Edits to an antibody Fv modelled against the chemotaxis protein CheW

The target was the purine-binding chemotaxis protein CheW from Mesoaciditogaceae, possibly a single domain of it: MTVKAPEKPFEILGLIINDREYAVDIEMVELIVETPEIAKVPNSKDFLKGVMNLRGRIVPVVDTKKLTKSSGKESNPNSNIVITRIEDNEVGFLVDSVTEVMWVKPDEFDTTLKIDGSSYVKGVIMKGNRLLSFLDLAKIVKDEIDSNI

The starting design was an antibody Fv with these heavy-chain and light-chain variable domains: VH: DVQLQESGPSLVKPSQTLSLTCSVTGDSITIGYWSWIRKFPGNRLEYMGYVFYSGSTYYNPSLKSRISITRDTSKNQYYLDLNSVTTEDTATYYCANSSFEYWGQGTLVTVSA VL: DIVLTQSPATLSVTPGNSVSLSCRASQSIDWMLHWYQQKSHESPRLLIKFISDRLSGIPSRFSGSGSGTDFTLSINSVETEDFGMYFCQQSENKNPTFGGGTKLEIK

Predicted complex (target, then binder):
Amino acid sequence: MTVKAPEKPFEILGLIINDREYAVDIEMVELIVETPEIAKVPNSKDFLKGVMNLRGRIVPVVDTKKLTKSSGKESNPNSNIVITRIEDNEVGFLVDSVTEVMWVKPDEFDTTLKIDGSSYVKGVIMKGNRLLSFLDLAKIVKDEIDSNI
Amino acid sequence: DVQLQESGPSLVKPSQTLSLTCSVTGDSITIGYWSWIRKFPGNRLEYMGYVFYSGSTYYNPSLKSRISITRDTSKNQYYLDLNSVTTEDTATYYCANSSFEYWGQGTLVTVSA
Amino acid sequence: DIVLTQSPATLSVTPGNSVSLSCRASQSIDWMLHWYQQKSHESPRLLIKFISDRLSGIPSRFSGSGSGTDFTLSINSVETEDFGMYFCQQSENKNPTFGGGTKLEIK
Repeated sequence: MTVKAPEKPFEILGLIINDREYAVDIEMVELIVETPEIAKVPNSKDFLKGVMNLRGRIVPVVDTKKLTKSSGKESNPNSNIVITRIEDNEVGFLVDSVTEVMWVKPDEFDTTLKIDGSSYVKGVIMKGNRLLSFLDLAKIVKDEIDSNI
Repeated sequence: DVQLQESGPSLVKPSQTLSLTCSVTGDSITIGYWSWIRKFPGNRLEYMGYVFYSGSTYYNPSLKSRISITRDTSKNQYYLDLNSVTTEDTATYYCANSSFEYWGQGTLVTVSA
Repeated sequence: DIVLTQSPATLSVTPGNSVSLSCRASQSIDWMLHWYQQKSHESPRLLIKFISDRLSGIPSRFSGSGSGTDFTLSINSVETEDFGMYFCQQSENKNPTFGGGTKLEIK
């Protein structure tokens, strides 16, 4: 065995945003829902789609297309919101779809590959012939808190 | 605390369909894969398959087209249907989450005339 | 299918002694090997995931080792509560398989 990392396999949820594959740490995911009606918030940041009512709780919804700088298609009526909980904050992430759950081995994750322009991607997952950009949800939520949501 | 609980009949006649429900509390079944596993007399464990949030499934080829796994996200439940059962399907049936960290209590289903 | 072969089928041991249980895979499964304990009338209990990662609440006398195709569960100083069945399981692909089990019984 020439390489055996001390780090452990981790589990991800696969996502589609503008026909590109992304991944998030599944441990941060609380719930996935079909996109409900979202109420816009006047004078909010452009990546804040608005708020939704989740069983009586008001949850902010982040437009992931704005964060990834993807060329925008119109809203997908079959889109999903990935509800996360990070440090007692519930935040929804609007994505085009969810694909699968998979385990990622340490040698399948490369933090040295650069994804142009985004501080929210912390590496690339190489799974066979597939490349998935790994989103840093904790950083996105932290910036939302600091930006006066 | 994630908890899983199987429910359904304990006795099924040959050629009938075995139908089980797994009720999940403490976690959403929209997260990860939700599995059925069975244990035969003689301690052999067999993975049966899973269902994902989208409705996508995987089934063990050994069960051919007899198996159906479905889910109801509004009830936080998922289901097993095993068609055309024989006495060889007598086993304890478990539901489990994707990492197999959480298992139901198990339910013994006997297939007998 | 990936076949997991466990040996021995039965292992008789006096409490206080140490044992090793073997699991051999028919092809490389890299890190994707897990160990379970099942006592009579109970559900399987995950002990160790990914070869050597002991779950919270599992006594430190349990440890796992190995690589590729050959894996070992070690129980240091067996206690009376440790008797039962032990299974290995692989998750390298979408069709997880289990070994045939090792019965750990009192000598």

Residues are numbered sequentially along each chain, not by an antibody convention. All structures and effects described here came from computation, and none was measured by experiment.

The site consisted mostly of target strands and neighbouring loops. Heavy-chain CDR-H1 and CDR-H2 lay against target Ile26, Val29 to Ile32 and Val98 to Val101, while the light-chain loops met target Lys8, Pro9, Trp103 and Lys105. Each design was made from, and compared with, the best one so far, called the template.

1. Changing heavy-chain tyrosine 53 to arginine was predicted to be severely damaging. In CDR-H2, the tyrosine had rested against target Ile32 and Val98 and formed hydrogen bonds with target Asn80 and the backbone of Glu34. The arginine design could not be placed reliably on the target. A flexible, charged chain was probably a poor substitute for a ring that combined nonpolar contact with a well-placed hydroxyl.

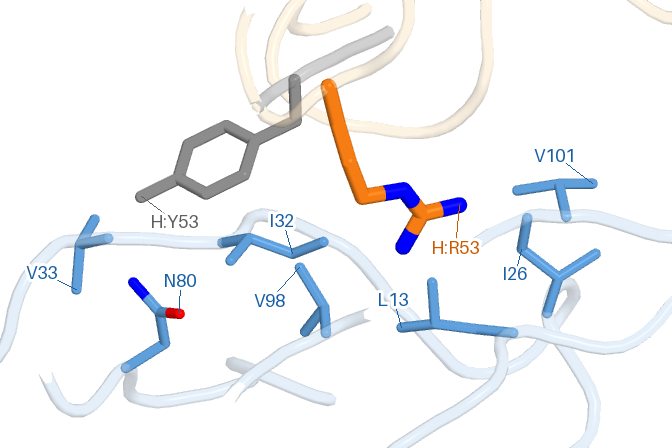
Heavy-chain tyrosine 53 (gray) to arginine (orange), laid onto the template's pose, with target residues in blue, including Ile32, Asn80 and Val98. Here and below, any dashes link polar atoms that lie close in one sampled model; the text follows the consensus of the predictions, so the two can differ.

2. With heavy-chain threonine 30 changed to tryptophan, the design ranked far worse. This CDR-H1 threonine had touched target Ile32 and hydrogen-bonded to its backbone, and no dependable binding geometry emerged without it. So close to the target strand, there may have been room for a small polar side chain but not for an indole.

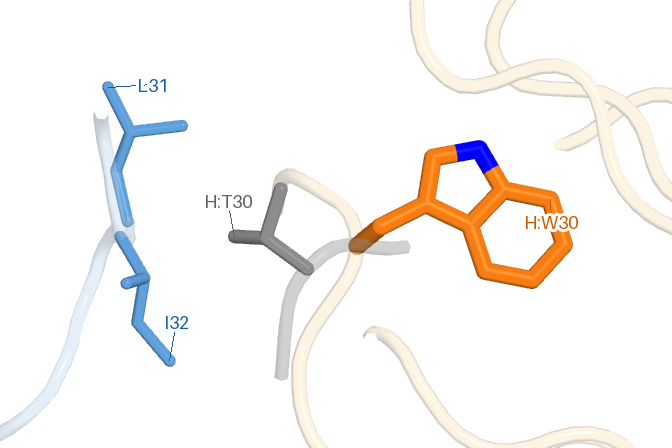
Heavy-chain threonine 30 to tryptophan, with target Leu31 and Ile32.

3. An edit of heavy-chain phenylalanine 52 to methionine came out far behind in the prediction. The CDR-H2 ring had lain along target Val98, Thr99 and Glu100, whereas the methionine design had no well-defined position. Since both residues are nonpolar, the result suggested that this strand called for a flat, rigid side chain as well as a hydrophobic one.

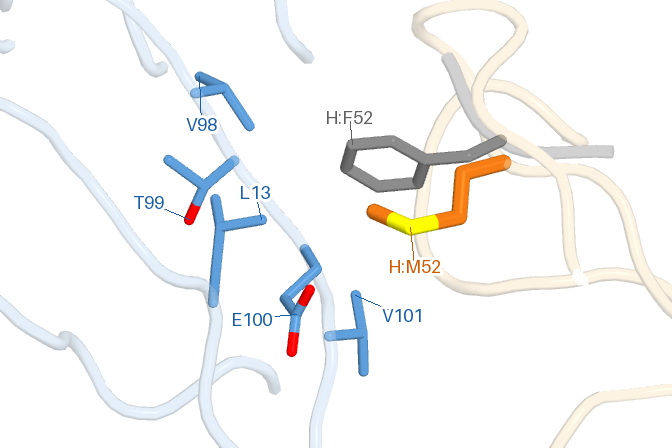
Heavy-chain phenylalanine 52 to methionine, with target Leu13 and Val98 to Val101.

4. Heavy-chain tyrosine 33 to phenylalanine also ranked much worse. From CDR-H1, the tyrosine had leaned on target Val101 and made a hydrogen bond to its backbone. The edit removed only the hydroxyl, yet the modelled complex became uncertain, which pointed to that group as the likely source of a useful bond.

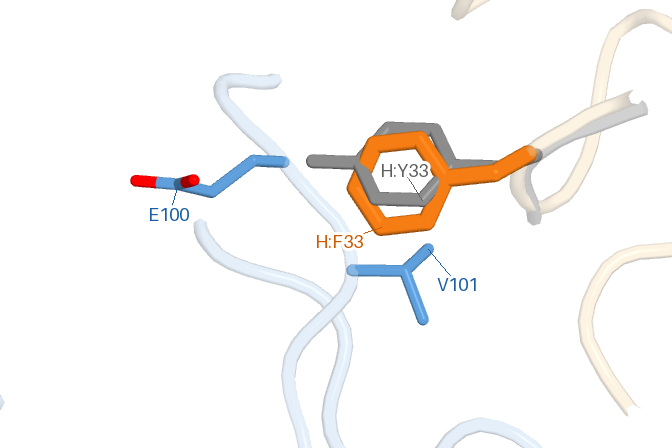
Heavy-chain tyrosine 33 to phenylalanine, with target Glu100 and Val101.

5. The edit of heavy-chain serine 54 to glycine was predicted to be highly damaging. The serine, in CDR-H2, had made no persistent contact with the target, so lost contacts did not explain why the design could no longer be positioned with confidence. Serine may have helped to shape the loop that carried heavy-chain Phe52 and Tyr53.

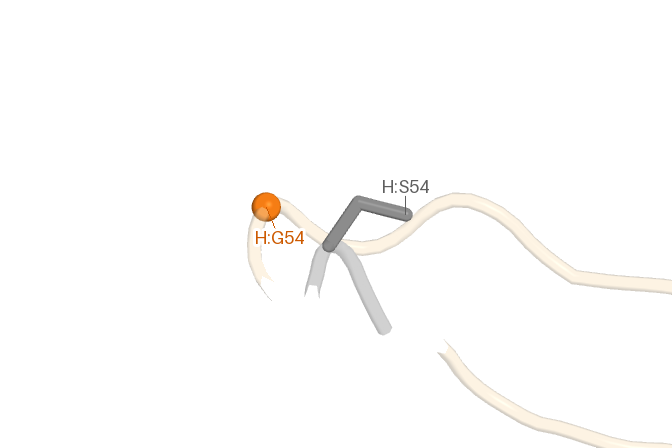
Heavy-chain serine 54 to glycine, with no target residue near enough to be drawn.

6. Changing heavy-chain serine 98 to histidine was predicted to be advantageous. The CDR-H3 serine had only grazed target Glu11, while the histidine formed a hydrogen bond with it. The longer side chain apparently bridged the gap and offered a donor suited to a carboxylate. This design became the template.

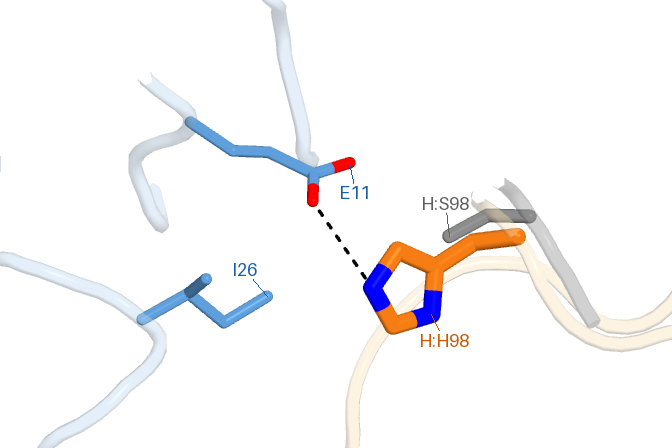
Heavy-chain serine 98 to histidine, with target Glu11 and Ile26.

7. Light-chain serine 52 to threonine was tolerated in the prediction, ranking about level with the template. Neither residue kept up a contact with the target from this CDR-L2 position. Elsewhere, heavy-chain Phe52 gained contact with target Val101, and light-chain Met32 with target Pro9, without evident benefit. The edit was not carried forward.

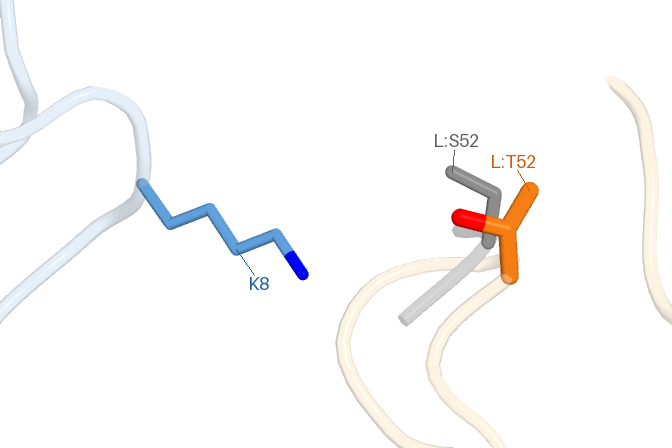
Light-chain serine 52 to threonine, with target Lys8.

8. The design with heavy-chain serine 99 changed to asparagine came out ahead in the prediction. Where the CDR-H3 serine had just brushed target Trp103, the asparagine hydrogen-bonded to both Trp103 and Glu11 of the target. An amide reaches further than a serine hydroxyl and can both donate and accept, which plausibly suited these partners. The edit joined heavy-chain His98 in the template.

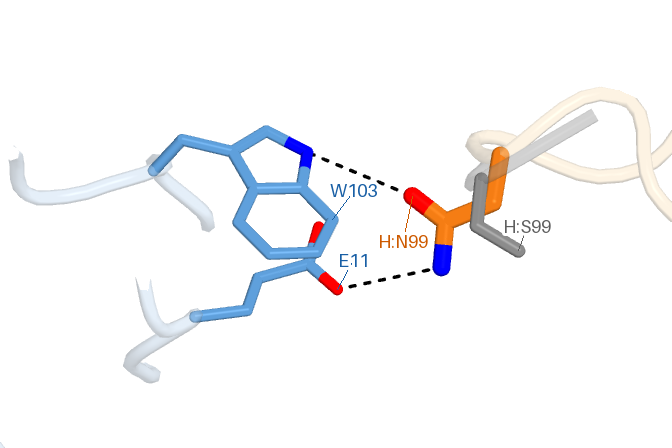
Heavy-chain serine 99 to asparagine, with target Glu11 and Trp103.

9. Heavy-chain tyrosine 33 to aspartate ranked worse, and the template was kept. The tyrosine had covered target Glu100 and Val101 and bonded to the Val101 backbone, but the short aspartate scarcely reached Val101. Heavy-chain Phe52 gained contact with target Leu13 and light-chain Lys94 formed a salt bridge with target Glu100, while light-chain Asp30 came near the like charge of target Asp107. Both aspartate and phenylalanine lacked the tyrosine's far-reaching hydroxyl, a likely shared cause of their setbacks. The contacts did not show why aspartate, tried on a later template, cost less.

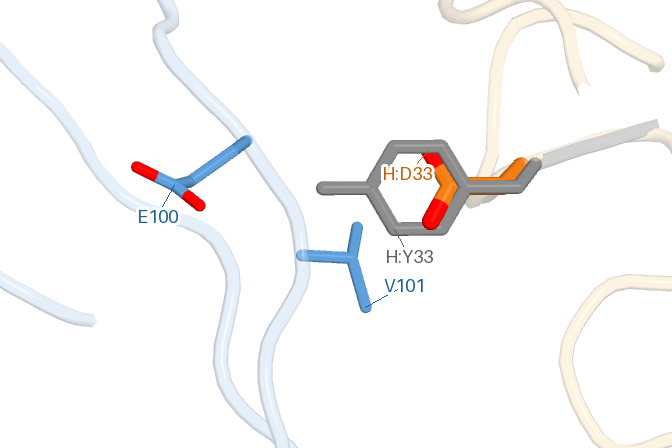
Heavy-chain tyrosine 33 to aspartate, with target Glu100 and Val101.

10. An edit of heavy-chain serine 28 to threonine fell far behind the template in the prediction. The CDR-H1 serine had been in only marginal contact with target Glu30 and Leu31, yet the threonine design found no reliable placement. The added methyl group may have crowded the strand or disturbed the loop, but such light contacts did not account for so large an effect.

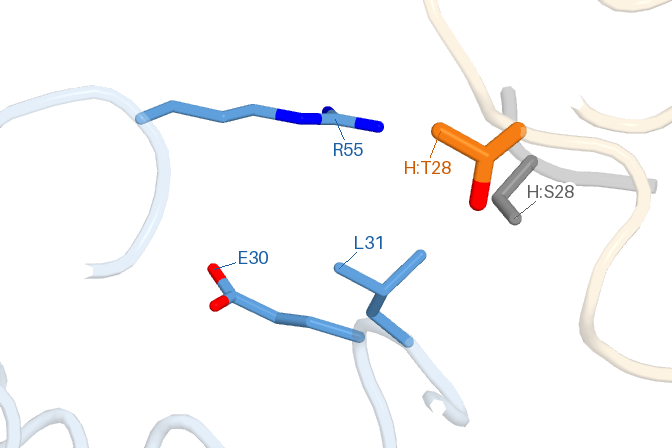
Heavy-chain serine 28 to threonine, with target Glu30, Leu31 and Arg55.

11. Changing heavy-chain serine 54 to lysine ranked far worse. Unlike the serine, which had no lasting target partner, the lysine hydrogen-bonded to target Asn80 and lay against target Val98. These gains did not explain the outcome. Heavy-chain Tyr53 used the same target residues, so interference was possible, although a need for serine in the loop would also fit the glycine result.

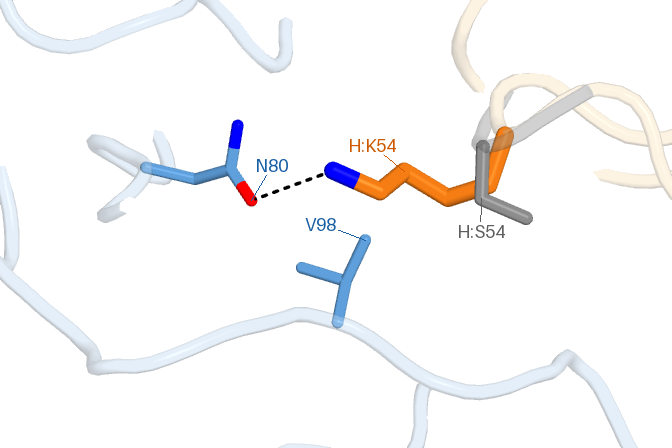
Heavy-chain serine 54 to lysine, with target Asn80 and Val98.

12. Heavy-chain glycine 32 to isoleucine was predicted to be very damaging. The CDR-H1 glycine had sat at the edge of contact with target Ile26 and Val101, and the isoleucine design had no trustworthy pose. Although these neighbours were nonpolar, there was probably no space for a branched side chain, or the loop needed the backbone freedom of glycine.

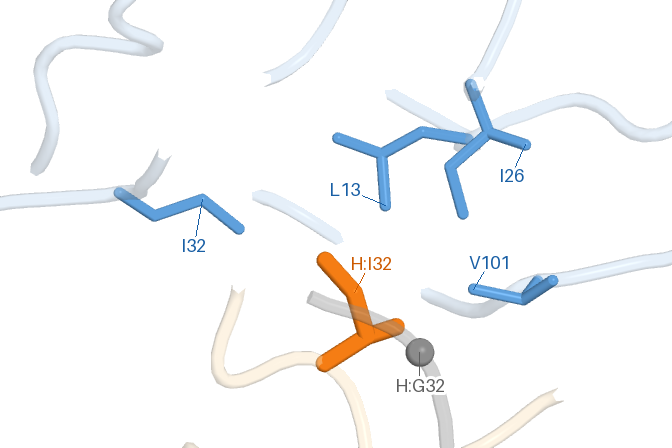
Heavy-chain glycine 32 to isoleucine, with target Leu13, Ile26, Ile32 and Val101.

13. With heavy-chain isoleucine 31 changed to valine, the design ranked better. The CDR-H1 isoleucine had contacted target Ile26 and Val29 to Ile32, and the valine retained Ile26, Val29 and Leu31. Heavy-chain Phe52 gained contact with target Leu13, while light-chain Trp31 lost contact with target Pro106. The smaller branched residue may have let the loop settle more comfortably on this nonpolar patch. This design became the template.

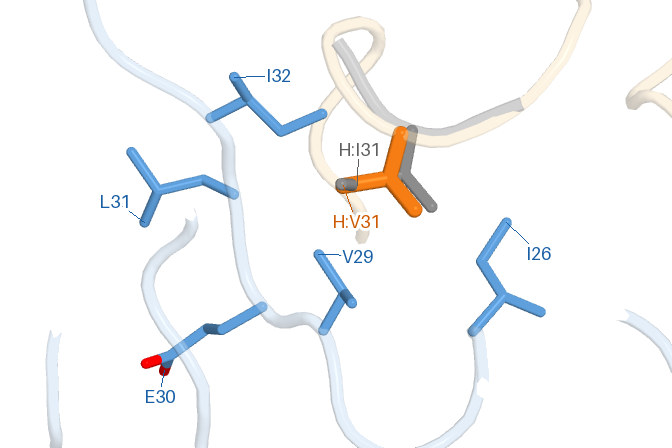
Heavy-chain isoleucine 31 to valine, with target Ile26 and Val29 to Ile32.

14. Heavy-chain serine 54 to lysine, repeated on the new template, came out far behind in the prediction. The serine again had no stable contact, and this time the lysine hydrogen-bonded to the backbone of target Asn78. The setback thus recurred with a different partner, consistent with a role for serine within the loop itself. The edit was discarded.

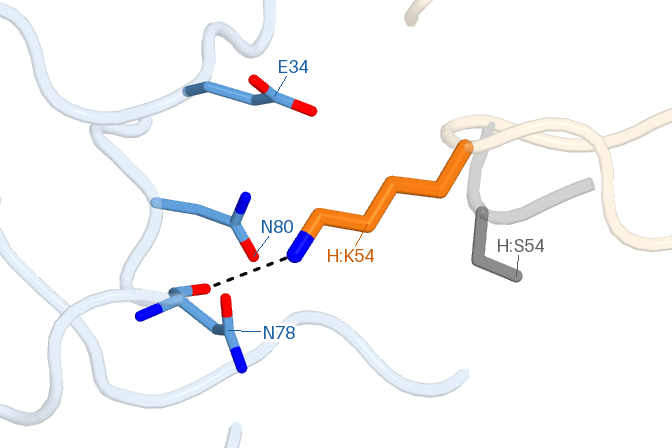
Heavy-chain serine 54 to lysine, with target Glu34, Asn78 and Asn80.

The best design was design 13, which carried heavy-chain Val31, His98 and Asn99: VH: DVQLQESGPSLVKPSQTLSLTCSVTGDSITVGYWSWIRKFPGNRLEYMGYVFYSGSTYYNPSLKSRISITRDTSKNQYYLDLNSVTTEDTATYYCANHNFEYWGQGTLVTVSA VL: DIVLTQSPATLSVTPGNSVSLSCRASQSIDWMLHWYQQKSHESPRLLIKFISDRLSGIPSRFSGSGSGTDFTLSINSVETEDFGMYFCQQSENKNPTFGGGTKLEIK

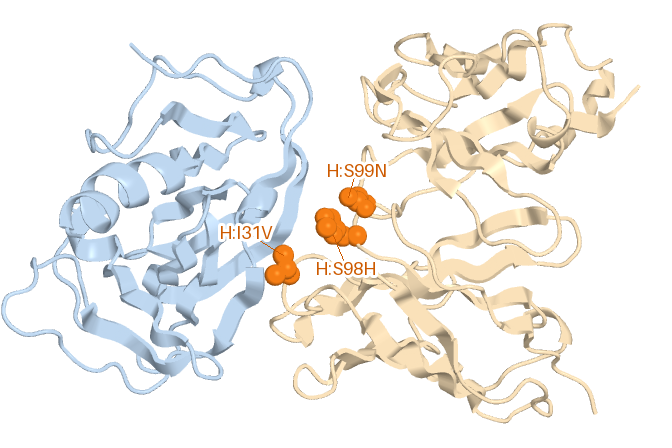
The whole final complex, with the target in pale blue, the binder in pale orange and side chains that differ from the start as orange spheres.

This design ranked far better than the start, although its interface was predicted with only moderate confidence. Heavy-chain His98 kept its bond to target Glu11, but the Asn99 bonds seen in design 8 were not evident in the final model, leaving their role less certain.

Overall, the predictions favored heavy-chain aromatic residues along the target strands: Phe52 over target Val98 to Glu100, Tyr53 against target Ile32 and Val98 with bonds to Glu34 and Asn80, and Tyr33 at the target Val101 backbone. They favored compact side chains in CDR-H1, with Thr30 bonding to the target Ile32 backbone and Val31 on target Ile26, Val29 and Leu31. In CDR-H3 they preferred polar residues longer than serine, His98 and Asn99, near target Glu11 and Trp103. The light chain supplied Asp30, Asp53 and Glu92 for target Lys8 and Lys105, and nonpolar Trp31, Met32 and Phe50 around target Pro9 and Trp103, though no edit tested these positions. The predictions argued against added bulk at heavy-chain positions 28, 30 and 32, against replacing the heavy-chain interface aromatics, and against glycine or lysine at heavy-chain position 54, even where lysine made new contacts.